# Fitting a minibinder to a TrmB domain protein

A tryptophan, the largest of the side chains, marked this site, set in a helix among valines and charged residues. The target was a transcription regulator TrmB N-terminal domain-containing protein from Natronococcus, and the binder was a helical miniprotein of 65 residues. All structures and binding effects described here were computed, and none was measured at the bench.

Target sequence: MGRTGEGASPIENPFVAGSTAERLYELLDRTNGARTAAELAARADRDRGAVRETLESFAALGIVTERRGPPSTYERNDRRFPRSEDGAAVLARERSLEELEARMDVLVDRVWRYQRRYDAETPLGVDGRTVDITPAALADWETARAELQRCERARRLRLREMVSGVESEEQR

Starting binder: NDFWKILAGDLTIAELKVTLEEVQATYKEVDGSNGIYPEQDLTPLYVAIKVAKKKIAKLEREEAQ

The predicted pose of the binder on its target:
């Protein structure tokens, strides 16, 4: 029988602690190279234990690559989860607005269904005490959000380029 | 404040159009027409915009029948 207080941390879904998983995902989007849990926790201004647990969940889901060692390091799996900014520029060059908007429509439907099913705007807003959600569903929801963000940024990049191009042509 | 909760309810076309205008205005504000550091996630607002537009289109088709 454990004492209250020692092992009585609230049971939290690795993605429901709100700010920890969201901050780590956003931080990893902007971080180059492998980092330890301690380094990421310091940069995220979050509890080291919570960050390590979240990173282990991210590794199991393929969001990060873990390199075991003393200490273990974690690096964003850019192959499967392209960075928002880098991925957006690639998409803006490789896709038409029509293609981007079609993909975004699919992703919007998926995100909306998750929002309705789990009564939260984002995976980090899910109250794990009242809503049952698997780590796989959280990862799929986060993956859809990340891709939608990349597509939406790509769309904005193309729209800015169209405005700049039109202005240049009109002046010539 | 919570556009996804508002949109989950049963709204009239007029209410949906008001909500759409509000979420679009918020999107523009965050997008950095005014912001210096546009690092905020716009995805929830984009989803809300598209959901509102889809609901309006559906209801308008139903009224035209």
């Amino acid at each position: 029988m454990g004492r209250t207080g020692e092992g009585a941390s609230p049971i939290e879904n690795p993605f429901v602690a709100g700010s920890t998983a969201e901050r780590l995902y956003e931080l990893l989007d902007r971080t180059n190279g492998a980092r330890t849990a301690a380094e990421l926790a310091a940069r995220a201004d979050r509890d080291r234990g919570a960050v390590r647990e979240t990173l282990e969940s991210f590794a199991a889901l393929g969001i990060v690559t873990e390199r075991r060692g003393p200490p273990s390091t974690y690096e964003r799996n850019d192959r499967r989860f392209p960075r928002s900014e880098d991925g957006a520029a690639v998409l803006a060059r490789e896709r038409s607005l029509e293609e981007l908007e079609a993909r975004m429509d699919v992703l919007v439907d998926r995100v909306w269904r998750y929002q309705r099913r789990y009564d939260a705007e984002t995976p980090l807003g899910v109250d794990g005490r009242t809503v049952d959600i698997t780590p796989a569903a959280l990862a799929d929801w986060e993956t859809a959000r990340a891709e939608l963000q990349r597509c939406e940024r790509a769309r904005r990049l193309r729209l800015r380029e169209m405005v700049s191009g039109v202005e240049s042509e009109e002046q010539r | 404040n919570d556009f996804w909760k508002i949109l989950a309810g049963d709204l009239t076309i007029a209410e949906l159009k008001v909500t759409l205008e509000e979420v679009q205005a918020t999107y523009k504000e965050v997008d950095g027409s005014n912001g210096i550091y546009p690092e905020q996630d716009l995805t929830p607002l984009y989803v809300a915009i598209k959901v509102a537009k889809k609901k309006i289109a559906k209801l308008e088709r139903e009224e035209a029948q």

At the start, the binder's third helix lay along the target's Val108, Val111, Trp112 and Leu148, with salt bridges to Asp105, Asp109 and Arg145. Trp4, in the binder's first helix, rested against the target loop from Asp119 to Glu121. From its second helix, Tyr27 and Asp31 reached the target's Glu152 and Arg156. Each variant was made from the working design, the best up to that point, and compared with it.

## Lys50 to Gln

Changing the binder's Lys50 to Gln was predicted to boost binding. In the third helix, the lysine had lain against the target's Val108 and formed a salt bridge with Asp105. Glutamine kept the valine contact, while the binder's Lys54, a turn away, took up Asp105. One lysine may have been enough for this acidic patch, with a neutral neighbour easing the crowding of positive charge. This variant became the working design.

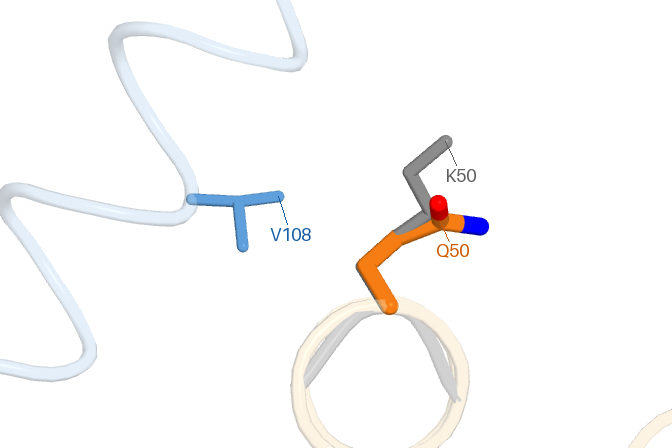
Lys50 to Gln beside the target's Val108, with the old side chain gray, the new one orange and target residues blue. Dashes in these pictures mark polar contacts in a single prediction; only those that persist from model to model count as bonds in the text.

## Leu42 to Ile and Lys54 to Glu

With Leu42 changed to Ile and Lys54 to Glu, the modelled interaction got much weaker. Both third-helix positions lost their partners on the target, Arg156 for Leu42 and Asp105 and Asp109 for Lys54, and the binder moved. Putting an acid opposite aspartates was a likely cause, though the branched isoleucine may also have contributed.

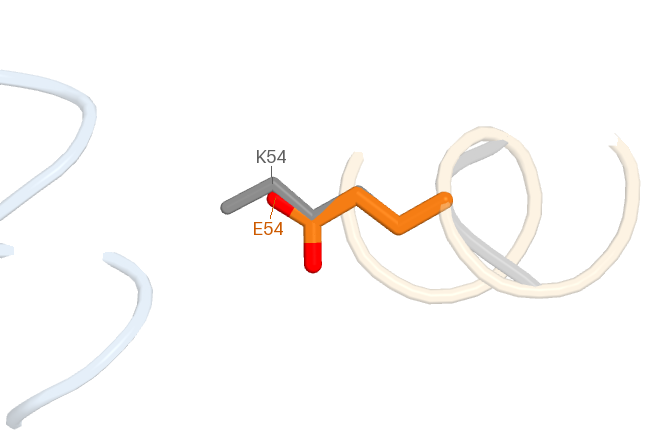
Lys54 to Glu, with the old binder overlaid on the new pose and no target residue near enough to draw.

## Trp4 to Tyr and Gln40 to Gly

Replacing Trp4 with Tyr and Gln40 with Gly left predicted binding essentially unchanged. Tyrosine kept the tryptophan's contacts with the target's Asp119 to Glu121, reached Gln115, and hydrogen-bonded to Asp119 and the loop backbone. Position 40 had no lasting contact either way. Another aromatic ring seemed acceptable, but the added bonds brought no net gain, and the pair was dropped.

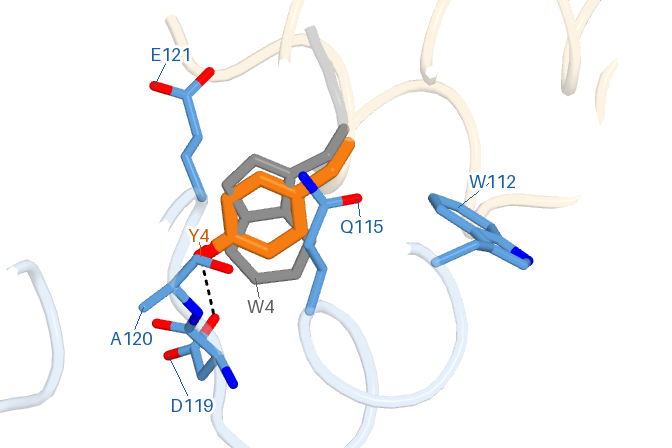
Trp4 to Tyr among the target's Trp112, Gln115, Asp119, Ala120 and Glu121.

## Glu39 to Asn and Tyr46 to Ser

The variant combining Glu39 to Asn with Tyr46 to Ser came out behind in the prediction. From the middle of the third helix, Tyr46 had covered the target's Met104, Val108 and Glu152, whereas serine offered only a hydrogen bond to Glu152. Position 39 made no stable contact before or after, so lost hydrophobic packing was the likelier explanation.

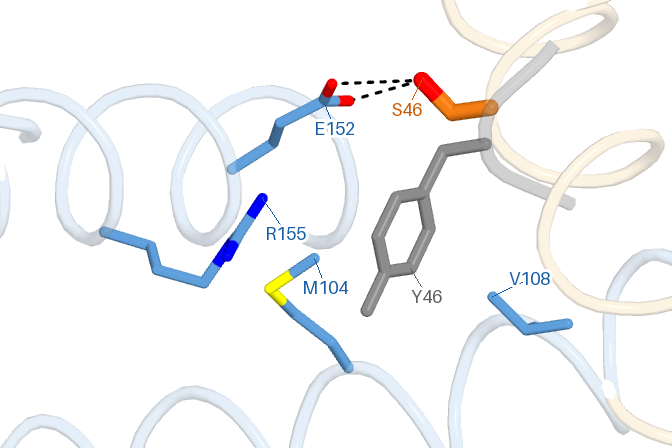
Tyr46 to Ser near the target's Met104, Val108, Glu152 and Arg155.

## Asp31 to Tyr

The predicted effect of changing Asp31 to Tyr was negative. This second-helix aspartate had formed salt bridges with the target's Arg156 and Arg160. Tyrosine leaned on the former and hydrogen-bonded to the latter, but a neutral ring apparently could not replace the charge. The binder's Ala8 also lost touch with the target's Arg116.

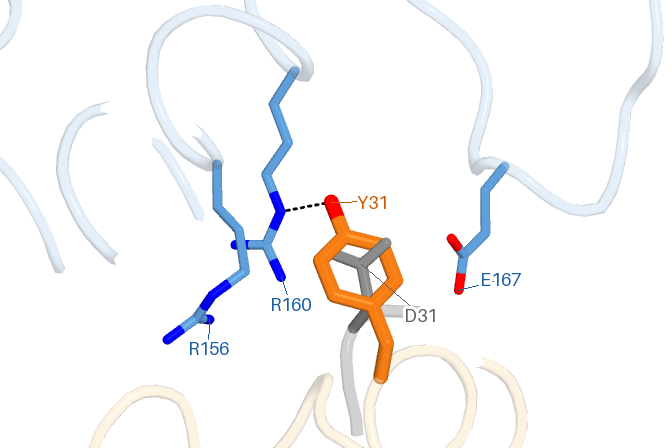
Asp31 to Tyr with the target's Arg156, Arg160 and Glu167.

## Trp4 to Arg and Thr43 to Ile

Together, Trp4 to Arg and Thr43 to Ile were predicted to diminish binding. Arginine exchanged the ring's broad contact with the target loop for a salt bridge to Asp119, and as the binder resettled, its Phe3 moved against Ala120 and Glu121. Isoleucine, in the third helix, kept the target's Leu148 and added Arg145 and Gln149. The lost aromatic surface may have outweighed these gains.

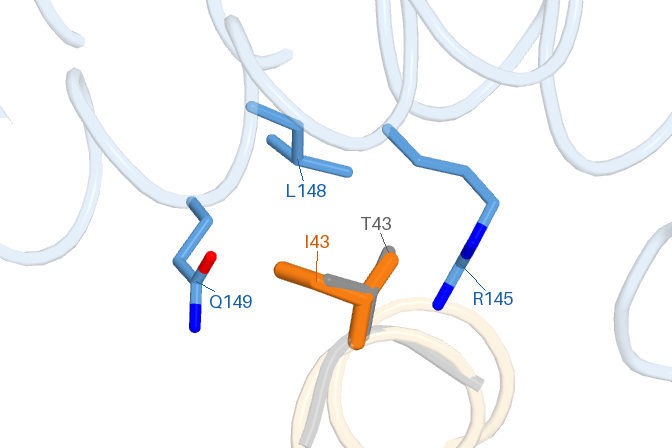
Thr43 to Ile by the target's Arg145, Leu148 and Gln149, with the old binder overlaid on the new pose.

## Leu7 to Val

Shortening Leu7 to Val made no real difference to the modelled interaction. Either side chain at this first-helix position merely grazed the target's Trp112, although a change in seating brought the binder's Trp4 and Ala8 against that ring. So marginal a contact probably left little to lose, and the working design kept its leucine.

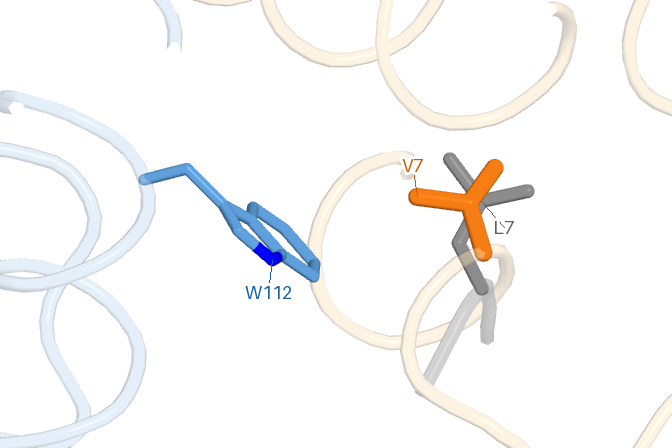
Leu7 to Val beside the target's Trp112.

## Val51 to Ala

The Val51 to Ala variant was expected to be a weaker binder. From the third helix, alanine still touched the target's Trp112, and the binder's Val47 now met it too, while Ala8 came away from the target's Arg116. A lone methyl presumably buried less of the broad indole ring than valine had.

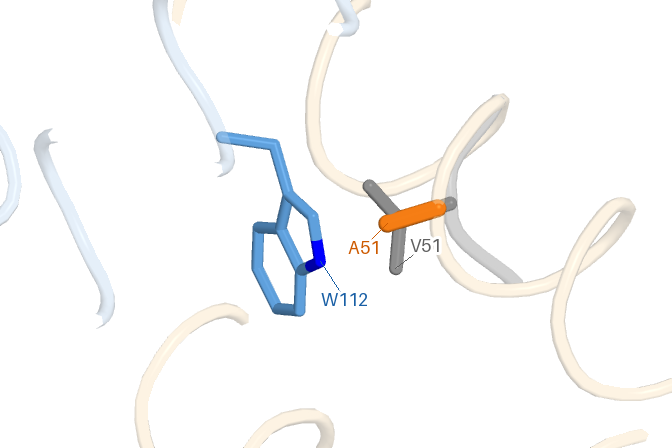
Val51 to Ala against the target's Trp112.

## Glu39 to Met and Thr43 to Ile

Pairing Glu39 to Met with Thr43 to Ile came out about level in the prediction, and neither was retained. Methionine found no more of a partner than glutamate had. Isoleucine touched the target's Gln149 as well as Leu148, and the binder repositioned. Since isoleucine seemed tolerable here, suspicion for the earlier decline fell more on Trp4 to Arg.

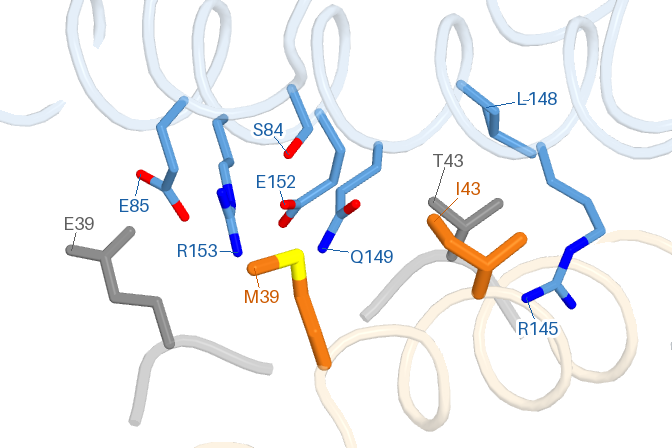
Thr43 to Ile and Glu39 to Met near the target's Arg145, Leu148, Gln149 and Arg153.

## Leu7 to Lys and Asp31 to Gln

Leu7 to Lys combined with Asp31 to Gln had a strongly negative predicted effect. Lysine lost the faint contact with the target's Trp112, and glutamine lay against Arg156 without the salt bridges to it and Arg160. The displaced binder also gave up contacts with the target's Val111, Arg116 and Glu121. Removing the acid had again accompanied a decline, but the lysine's share could not be separated.

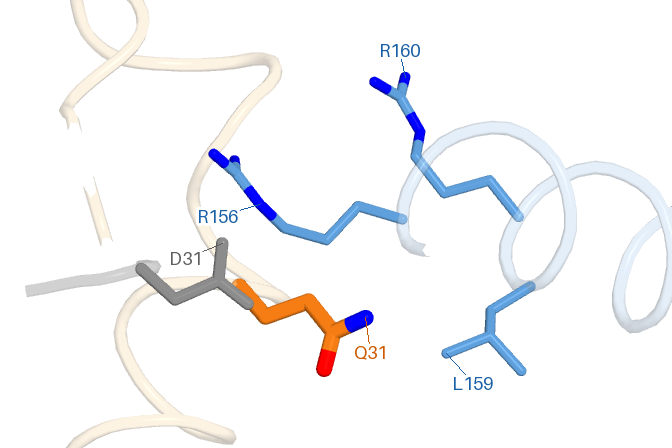
Asp31 to Gln near the target's Arg156, Leu159 and Arg160.

## Ala8 to Glu and Lys54 to Gly

When Ala8 became Glu and Lys54 became Gly, the design fell far behind in the prediction. The first-helix alanine had sat against the target's Arg116, but glutamate only skimmed that residue and Trp112, forming no salt bridge. Glycine abandoned the target's Asp105 and Asp109 and may have loosened the helix, and the binder changed position. Both replacements of Lys54 had now fared poorly, though neither was made alone.

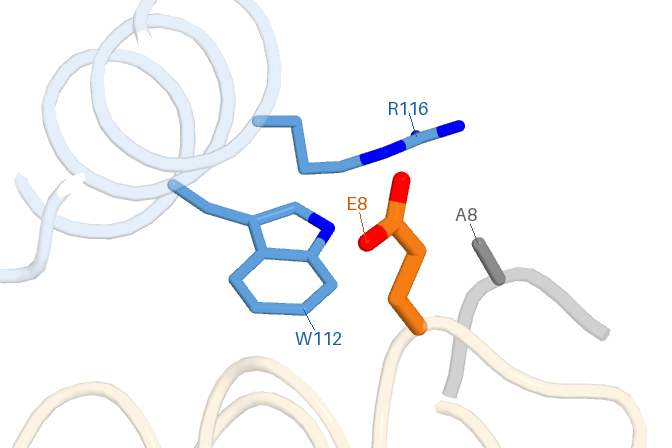
Ala8 to Glu beside the target's Trp112 and Arg116.

## Leu7 to Tyr and Ala8 to Trp

Changing Leu7 to Tyr and Ala8 to Trp was predicted to diminish binding sharply. The new tryptophan met the target's Trp112 in place of Arg116, while the tyrosine found no lasting partner. The binder sat differently, suggesting that adjacent large rings were too bulky for this part of the first helix.

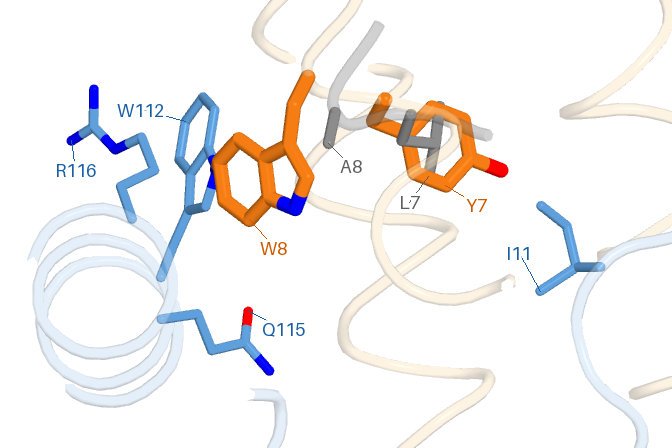
Ala8 to Trp and Leu7 to Tyr near the target's Ile11, Trp112, Gln115 and Arg116, with the old binder overlaid on the new pose.

## Tyr37 to Phe and Pro38 to Lys

The modelled interaction got weaker with Tyr37 changed to Phe and Pro38 to Lys. Neither original residue, where a loop enters the third helix, had held the target consistently. In an altered pose, phenylalanine touched the target's Leu27, and lysine formed a salt bridge with Asp29 and a hydrogen bond with Ser84. These gains did not explain the decline.

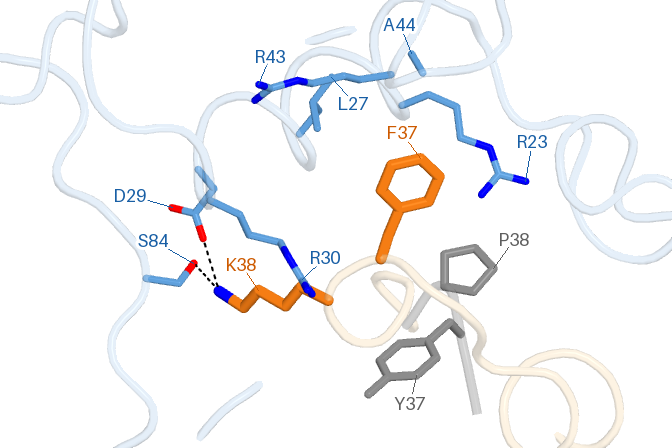
Tyr37 to Phe and Pro38 to Lys near the target's Leu27, Asp29 and Ser84, with the old binder overlaid on the new pose.

## Pro38 to Lys and Pro44 to Asn

The variant with Pro38 to Lys and Pro44 to Asn came out ahead in the prediction. This time Lys38 had no persistent partner. Asn44, in the third helix, kept the proline's contact with the target's Glu121 and added a hydrogen bond to Arg145. As the binder adjusted, its loop engaged the target, Asn34 bonding to the backbone of Asn13 and Ile36 settling against Pro14 and Phe15. Removing the prolines may have relaxed the backbone, but neither edit could be credited alone. Both were carried into the working design.

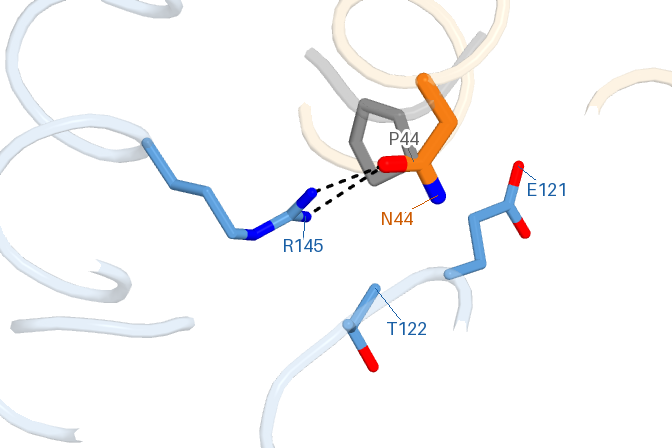
Pro44 to Asn among the target's Glu121, Thr122 and Arg145.

## Gln40 to Glu

Gln40 to Glu gave what was expected to be a weaker binder. In the new working design, this third-helix glutamine had lain against the target's Arg80 and hydrogen-bonded to its backbone. Glutamate turned to a salt bridge with the target's Arg145, and the binder's Glu39 gained one with Arg153. Meanwhile, the binder's Asp31, Asn34 and Ile36 lost the target's Arg156, Asn13 and Pro14, respectively. A carboxylate cannot donate a hydrogen bond as an amide can, which may have cost the hold on Arg80.

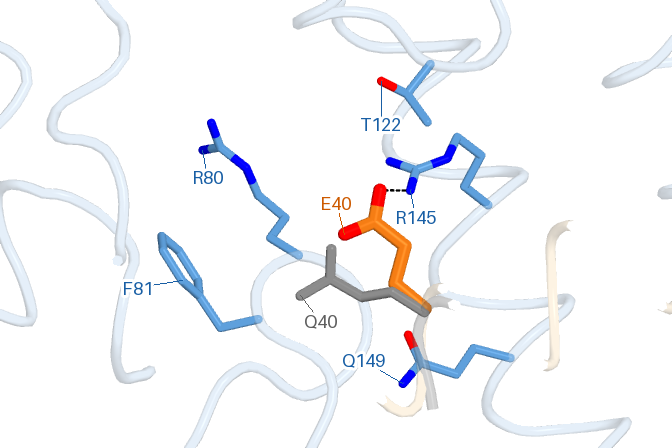
Gln40 to Glu among the target's Arg80, Phe81, Arg145 and Gln149.

## Lys28 to Ala and Gly32 to Ala

Predicted binding held steady when Lys28 and Gly32 both became Ala, and the pair was not kept. Neither second-helix position engaged the target before or after. The binder nevertheless moved and lost the same Asp31, Asn34 and Ile36 contacts as in the previous variant, so those losses alone probably did not account for that decline.

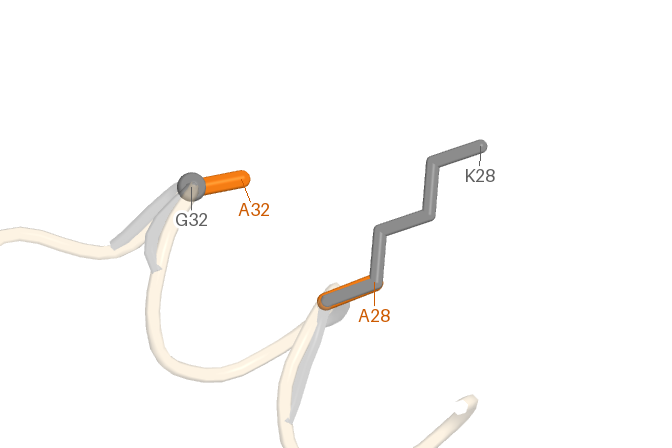
Lys28 to Ala and Gly32 to Ala, with the old binder overlaid on the new pose and no target residue near enough to draw.

## Tyr27 to Leu and Asn44 to Leu

For Tyr27 to Leu with Asn44 to Leu, the predicted effect was severely negative. Tyr27 had hydrogen-bonded to the target's Glu152, Arg155 and Arg156, and Asn44 to Arg145. Leucine side chains can make no such bonds and plausibly suited these charged surroundings poorly. The variant could not be placed reliably on the target, so its contacts remained unknown.

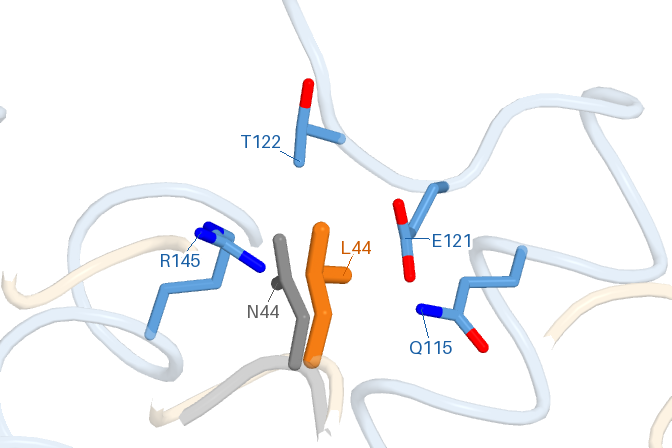
Asn44 to Leu near the target's Gln115, Glu121, Thr122 and Arg145, with the variant overlaid on the earlier design's pose.

## The final design

The best design carried Lys50 to Gln, Pro38 to Lys and Pro44 to Asn. It came out far ahead of the starting binder in the prediction, with a confidently modelled interface.

Final binder: NDFWKILAGDLTIAELKVTLEEVQATYKEVDGSNGIYKEQDLTNLYVAIQVAKKKIAKLEREEAQ

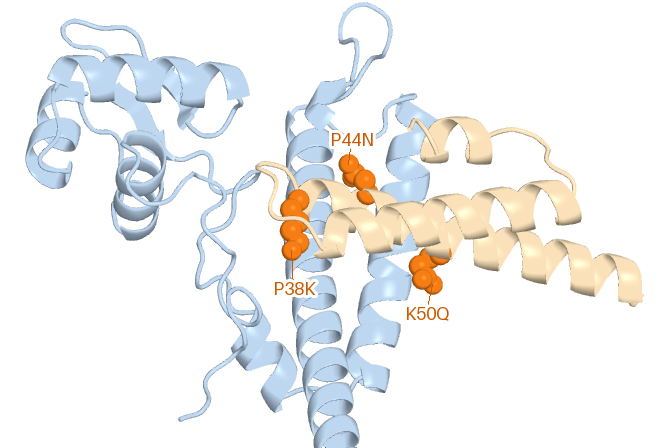
The final complex, with the target pale blue, the binder pale orange and the side chains that differ from the start as orange spheres.

## What this target wants from a binder

The predictions favored a hydrophobic centre, with the binder's Tyr46, Val47 and Val51 covering the target's Met104, Val108, Val111, Trp112 and Leu148. They also favored an aromatic ring at binder position 4 against the target loop from Asp119 to Glu121, and modest side chains at 7 and 8.

Around that centre, the preferred binder had a lysine at 54 for the target's Asp105 and Asp109, a neutral glutamine at 50, and an acid at 31 facing Arg156. Hydrogen bonds came from the binder's Tyr27, Gln40 and Asn44, reaching the target's Glu152 and nearby arginines, the Arg80 backbone and Arg145, respectively. The binder's Ile36 added contact with the target's Pro14, Phe15 and Phe81.

Single edits argued against shrinking Val51, putting tyrosine at 31 or making position 40 acidic. Paired edits warned, less specifically, against losing Lys54 or the rings at 4 and 46, crowding 7 and 8, or placing leucines at 27 and 44. A new salt bridge or hydrogen bond was often not enough to improve predicted binding, especially when it displaced an existing contact.